The surface that this nanobody covers on the addiction module toxin RelE, from Candidatus Roizmanbacteria, is mostly helical, with a short stretch of strand alongside. Lysines and a glutamine lie among its aliphatic side chains, so a binder meets charged, polar and oily groups close together.

The target sequence is: MRITLSSRAKKELKKIQKIDQISLVKKLKSLTDPSLQKKGEKLTGYSDMFRVRVGDYRIVYKEMKGEVYIVLIGHRKDIYQLLRQFFN

The starting nanobody is: QVQLQESGGGLVQPGGSLRLSCAASGFTFRKYDMYWVRQAPEKGLEWVSTIEGGSDTTHYKDSVKGRFTVSRDNAKNTLYLQMNSLKPEDAAQYYCATIDFDGLGVDLYRGQGTQVTVSS

Here is the predicted structure of the unmutated complex.
Amino acid sequence: MRITLSSRAKKELKKIQKIDQISLVKKLKSLTDPSLQKKGEKLTGYSDMFRVRVGDYRIVYKEMKGEVYIVLIGHRKDIYQLLRQFFN
Amino acid sequence: QVQLQESGGGLVQPGGSLRLSCAASGFTFRKYDMYWVRQAPEKGLEWVSTIEGGSDTTHYKDSVKGRFTVSRDNAKNTLYLQMNSLKPEDAAQYYCATIDFDGLGVDLYRGQGTQVTVSS
Repeated sequence: MRITLSSRAKKELKKIQKIDQISLVKKLKSLTDPSLQKKGEKLTGYSDMFRVRVGDYRIVYKEMKGEVYIVLIGHRKDIYQLLRQFFN
Repeated sequence: QVQLQESGGGLVQPGGSLRLSCAASGFTFRKYDMYWVRQAPEKGLEWVSTIEGGSDTTHYKDSVKGRFTVSRDNAKNTLYLQMNSLKPEDAAQYYCATIDFDGLGVDLYRGQGTQVTVSS
């Protein structure tokens, strides 16, 4: 399974403190392995969007045919604002 | 092809010192952030230190600040970790790593690791 990061998600990942980047990249990699992957929490209002937690961070993604598309990465304090902006 | 190979691990007593090296090839070393991470038995991978590409700005896990020093030699494509005042809790397999943000995805590369053992 292939992984693609949106430009926004990649920019946010690069800004995150170095201590947290390793954990986030490991989680992103695990989303592409069907044998290791657990589905995240389904987002209300979208049938194919999911959220997973990594410490204080959240990853919002879509599953598509043969691909995991990373829509947003953000701190739990910011994720609600980012979701509202995305849904507008 | 990215290749990373760690060396310099060994057995030391508490309070001792070791210097780890990481030989890098297959990418423009000086432009990439380089990471030291470690894994003790039955534990997850733990971040230890980072040295940024370009600026050489350094970052350390709180528990190693003042004892560990990360550095790089961009002419030799080599990353170093000087470990002083070693404690039993520092014992682990140490890996050097880099993250490739180019392209559509994100990739973590690491070597095979080098073992650090601290015992009296």

Every structure and outcome described here is computed, not measured. Numbering is sequential along each chain, without an antibody scheme; the target residues discussed all fall below 30, and the binder's above.

At the start, binder Asp33 in CDR1 forms a salt bridge with target Lys18, which also meets Thr50, Glu52 and His59 of CDR2. Tyr35 hydrogen-bonds to target Gln21, while framework Val37 and Trp47 cover Ile22 and Ile19, respectively. CDR3 reaches across target Leu5, Lys10, Leu13, Lys14 and Val25. Each design is made from, and compared with, the best so far, called the template.

The first design combines p.Asp33Pro and p.Phe101Val. Asp33 pairs with Lys18, and Phe101 in CDR3 rests on target Leu13 and Lys14, with a backbone hydrogen bond to Lys10. The design scores far below the template, and no reliable complex emerges. Losing either the charge or the broad ring could be responsible.

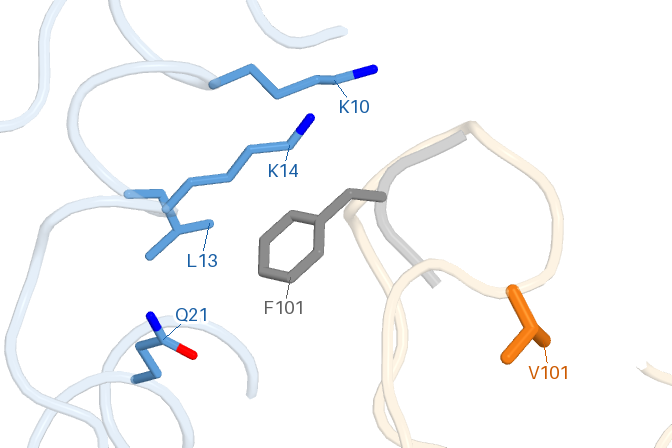
Close-up of p.Phe101Val laid onto the template's pose, with the old side chain gray, the new one orange, and target Lys10, Leu13, Lys14 and Gln21 blue. Here and below, any dashes link polar atoms that lie close in one sampled model; the description keeps to bonds found in a majority of the models.

The change p.Thr50Met replaces a small CDR2 residue lying against target Lys18. This design is predicted to bind worse. Its placement is uncertain, but the long methionine may fit poorly among the side chains already gathered around the lysine.

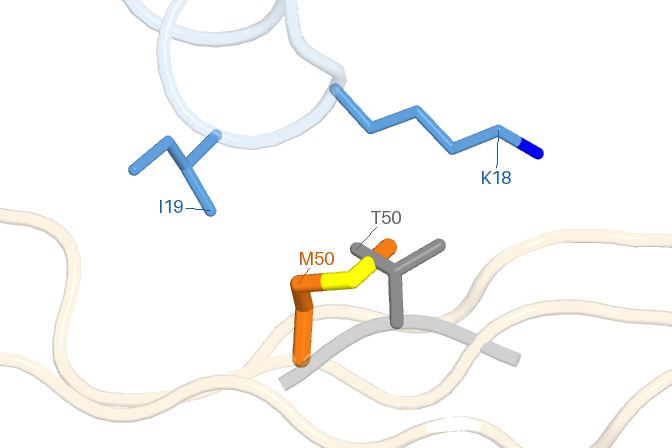
The p.Thr50Met site beside target Lys18 and Ile19.

Next, p.Thr50Asn alters the same Lys18 contact, while p.Val106Phe replaces a CDR3 valine touching target Leu5 and Val25. The pair is far less likely to bind, by the model, which finds no dependable arrangement. A phenyl ring might crowd the valine's site, though its effect cannot be separated from the asparagine's.

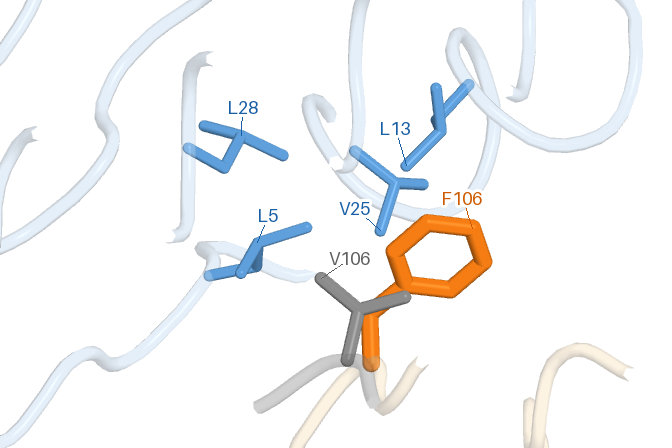
The change p.Val106Phe, laid onto the template's pose, with target Leu5, Leu13, Val25 and Leu28.

Another design joins p.Asp33Trp, at the Lys18 salt bridge, with p.Gly103Gln, where the CDR3 backbone hydrogen-bonds to target Lys10. It scores below the template, and its contacts cannot be assigned. Tryptophan offers no negative charge and glutamine allows fewer backbone shapes than glycine; either may matter.

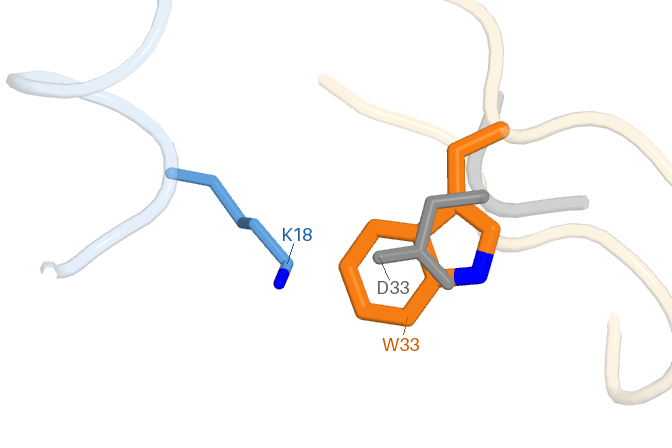
The p.Asp33Trp site with target Lys18.

The changes p.Phe101Leu and p.Val106Ile affect the ring over target Leu13 and Lys14 and the valine against Leu5 and Val25. Together they are predicted to destabilize the complex, leaving its geometry unresolved. Both positions remain hydrophobic, which suggests that shape matters at one or both.

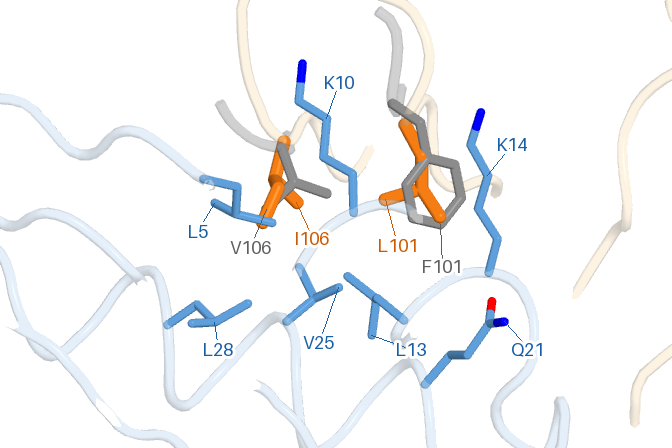
The changes p.Val106Ile and p.Phe101Leu among target Leu5, Lys10, Leu13, Lys14, Gln21, Val25 and Leu28.

On its own, p.Phe101Tyr adds a hydroxyl to the ring covering Leu13 and Lys14. The design is predicted to bind better and becomes the template. Tyr101 keeps the earlier contacts, leans on target Lys10 and gains a hydrogen bond to Gln21, which binder Ile99 now also touches. The likely advantage is that tyrosine preserves the aromatic face while reaching a polar partner at the edge of the patch.

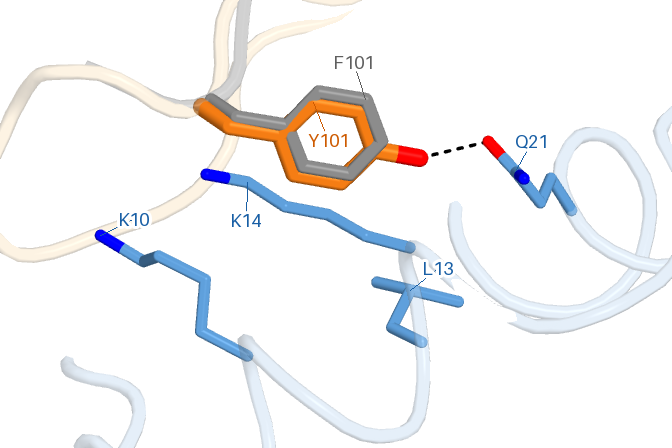
The p.Phe101Tyr site with target Lys10, Leu13, Lys14 and Gln21.

With p.Gly103Glu, an acid replaces the glycine whose backbone bonds to target Lys10. The result scores far below the template and has no trustworthy docking geometry. A nearby lysine does not guarantee a useful salt bridge; as with glutamine here, the loop may need glycine's compactness or flexibility.

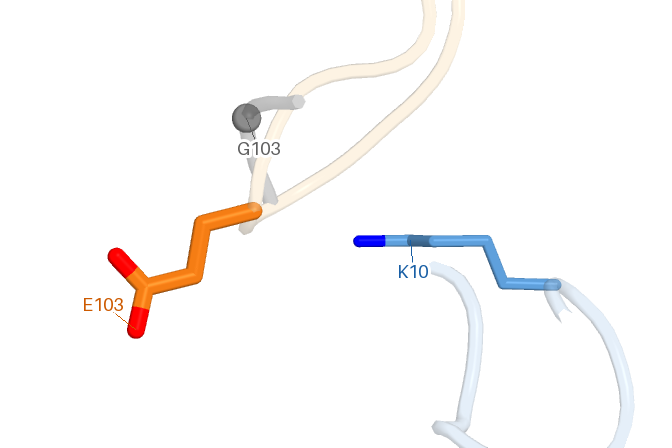
The p.Gly103Glu site beside target Lys10.

The next design carries p.Gly53Ser, at a CDR2 position with no lasting target contact, and p.Leu104Pro, where CDR3 makes a backbone-to-backbone hydrogen bond with target Leu5. It scores far above the template, and both changes are carried forward. Ser53 finds no steady partner, and Pro104 keeps the Leu5 bond. Binder Trp47 gains Ile22 and Tyr35 trades its Gln21 hydrogen bond for packing, while the side chains of Tyr101 and Val106 ease away from Lys10 and Leu5, respectively. These shifts hardly explain so large a gain. Proline may hold the loop in a suitable shape, but neither change is tested alone.

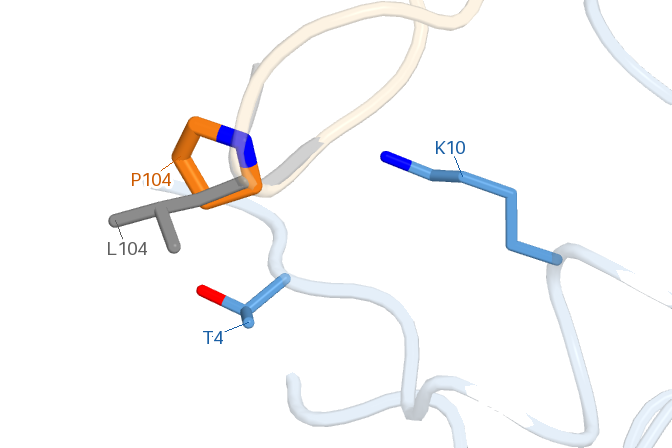
The p.Leu104Pro site with target Thr4 and Lys10.

In CDR3, p.Leu108Asp replaces a leucine that only grazes target Ile22 and Val25. The design is predicted to bind far worse. Asp108 contacts Val25 and forms a salt bridge with target Lys29, but framework Val37 and Leu45 lose their packing against Ile22 and Lys26. Stripping water from a carboxylate beside an oily patch probably costs more than the ion pair returns.

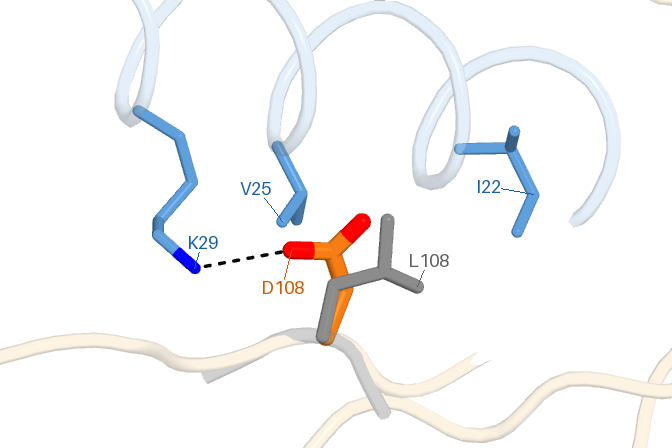
The p.Leu108Asp site with target Ile22, Val25 and Lys29.

The pair p.Glu52Leu and p.Tyr101Phe removes an acid lying against target Lys18 and the hydroxyl bonded to Gln21. By the model, this design is far less likely to bind. Leu52 scarcely reaches the lysine, and Phe101 still covers Leu13 and Lys14 but lacks the Gln21 bond. Weakening two polar sites at once may account for the drop.

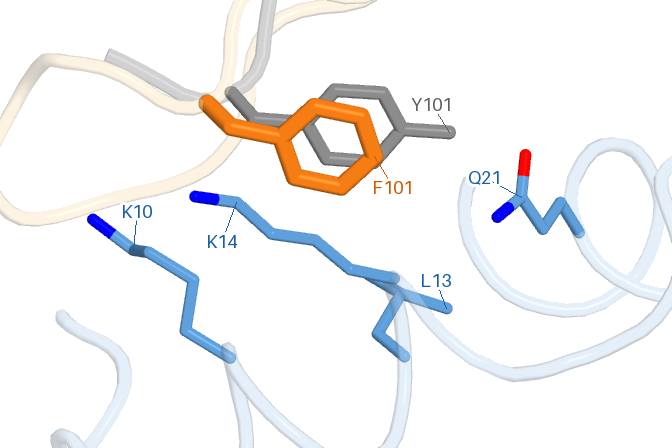
The p.Tyr101Phe site among target Lys10, Leu13, Lys14 and Gln21.

Then p.Ser53Gly restores glycine at a position without steady contact, and p.Asp102Glu lengthens a CDR3 acid that just brushes target Lys10. The design scores above the template and replaces it. Neither position gains a contact, and Leu45 loses its packing against Lys26, so the contacts do not explain the improvement. Ser53 appears dispensable, which points indirectly to proline as the source of the earlier gain.

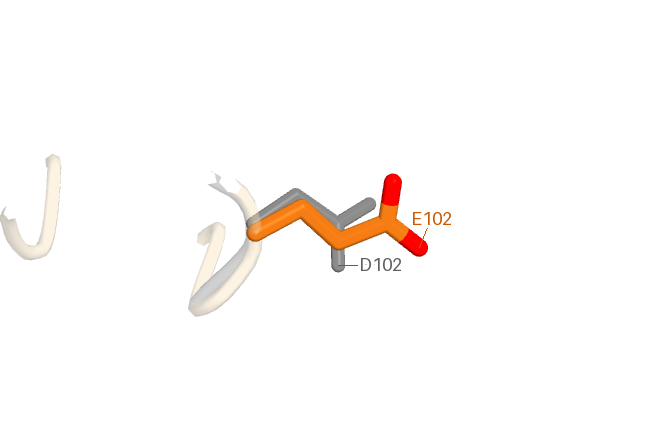
The p.Asp102Glu site, with no target residue near enough to be drawn.

The change p.Glu52Arg reverses the charge of a side chain resting on target Lys18. It is predicted to destabilize the complex greatly. Arg52 still lies against the lysine, bringing two positive charges together, while Asp33 loses its packing there and Leu45 its backbone hydrogen bond to Lys26. Repulsion is the likely cause.

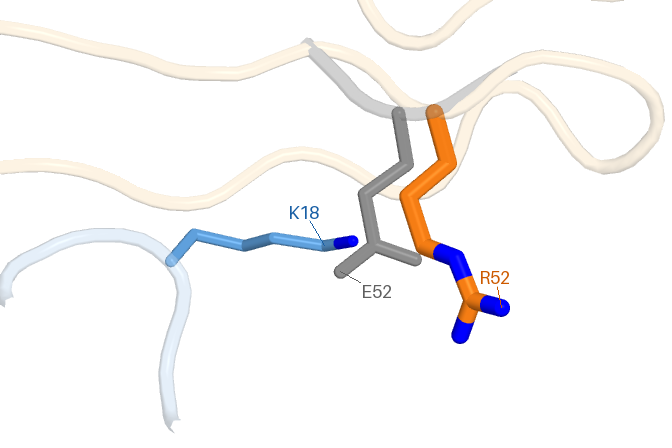
The p.Glu52Arg site beside target Lys18.

With p.Asp33Asn, a neutral amide replaces the acid that both touches and pairs with target Lys18. The design scores far below the template. Asn33 makes only glancing contact with Lys18 and Gln21, and a new salt bridge from binder Glu52 to the lysine does not compensate. Because size is nearly unchanged, the charge at position 33 appears to be what counts.

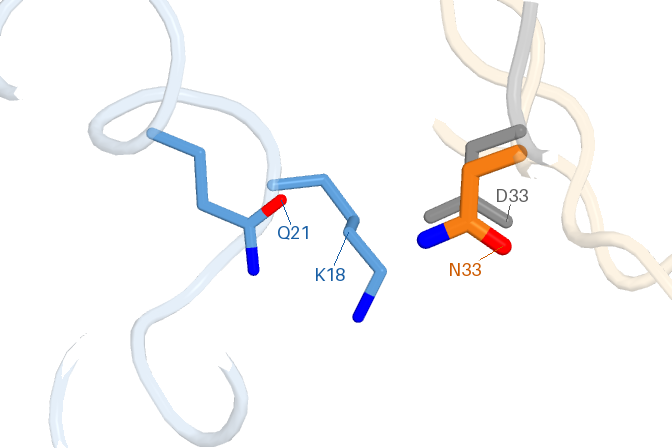
The p.Asp33Asn site with target Lys18 and Gln21.

In another design, p.Glu52Asp shortens the acid against Lys18, and p.Gly105Ile replaces a CDR3 glycine whose backbone hydrogen-bonds to target Lys10. It is predicted to bind far worse and cannot be placed with confidence. A branched side chain may distort the loop, although the shorter acid could also contribute.

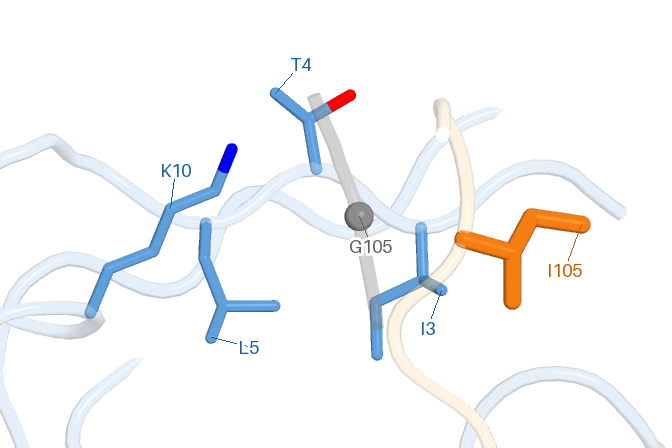
The p.Gly105Ile site with target Ile3, Thr4, Leu5 and Lys10.

The same p.Glu52Asp at the Lys18 contact is next paired with p.Leu108Ile, at the leucine skimming target Ile22 and Val25. This design scores far below the template. Asp52 forms a salt bridge with Lys18 and Ile108 settles on Val25, but Asp33 loses packing against Lys18 and Val37 against Ile22. The new contacts may come at the expense of their neighbors' fit; which change is responsible remains open.

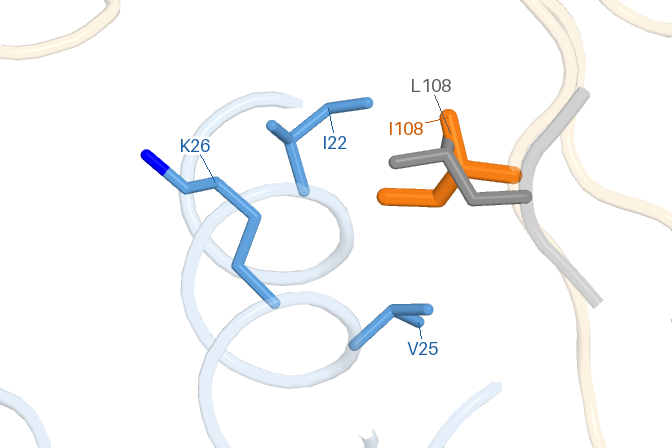
The p.Leu108Ile site with target Ile22, Val25 and Lys26.

The changes p.Thr50Ile and p.Tyr101Phe replace a threonine now only lightly touching Lys18 and the tyrosine bonded to Gln21. The design is less likely to bind, by the model. Ile50 meets target Lys18 and Ile19, but the bond from position 101 to Gln21 disappears, and Val37 and Trp47 both lose Ile22. The added hydrophobic contact seems insufficient to offset these losses.

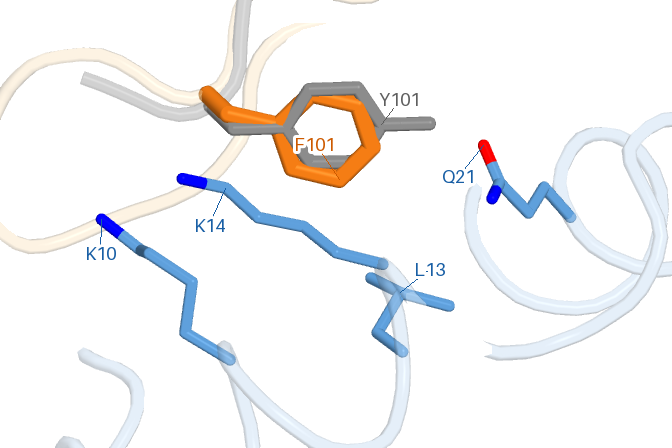
Target Lys10, Leu13, Lys14 and Gln21 around the p.Tyr101Phe site.

Made alone, p.Tyr101Phe removes the hydroxyl that links the ring on Leu13 and Lys14 to target Gln21. The design is predicted to bind worse. Phe101 keeps the ring contacts and the backbone bond to Lys10, while Tyr35 takes up a hydrogen bond to Gln21. That substitute appears inadequate, supporting a real role in the model for the Tyr101 hydroxyl.

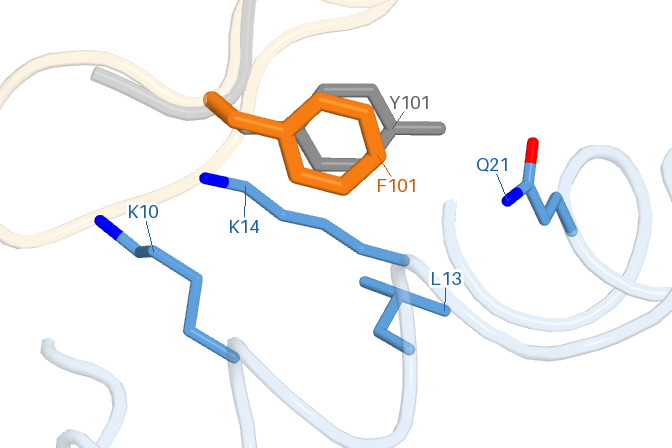
Close-up of p.Tyr101Phe with target Lys10, Leu13, Lys14 and Gln21.

The best design overall carries p.Phe101Tyr, p.Asp102Glu and p.Leu104Pro. It scores far above the start, and its interface is predicted with confidence.

Its sequence is: QVQLQESGGGLVQPGGSLRLSCAASGFTFRKYDMYWVRQAPEKGLEWVSTIEGGSDTTHYKDSVKGRFTVSRDNAKNTLYLQMNSLKPEDAAQYYCATIDYEGPGVDLYRGQGTQVTVSS

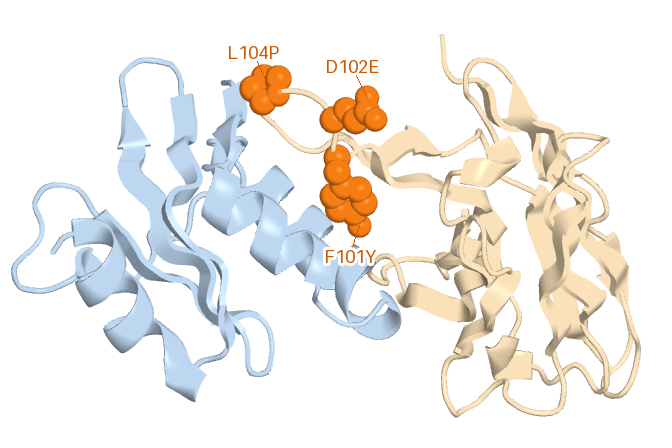
The whole final complex, with the target pale blue, the binder pale orange, and side chains that differ from the start as orange spheres.

The predictions favor a binder that meets target Lys18 with two acids, Asp33 for the salt bridge and Glu52 alongside, and keeps a small threonine at position 50. In CDR3 they favor tyrosine at 101, covering Leu13 and Lys14 while bonding to Gln21, and glycines at 103 and 105, whose backbones engage Lys10. Pro104, bonded to the target strand at Leu5, and Glu102 belong to the preferred loop, though neither is tested alone. Binder Tyr35, Val37, Trp47, Ile99 and Val106 supply aromatic and aliphatic cover for target Ile19, Ile22 and Val25, with Leu108 at the margin. The predictions disfavor neutralizing position 33, a positive charge at 52, an acid at 108, side chains on the loop glycines, and new contacts gained at the cost of existing packing.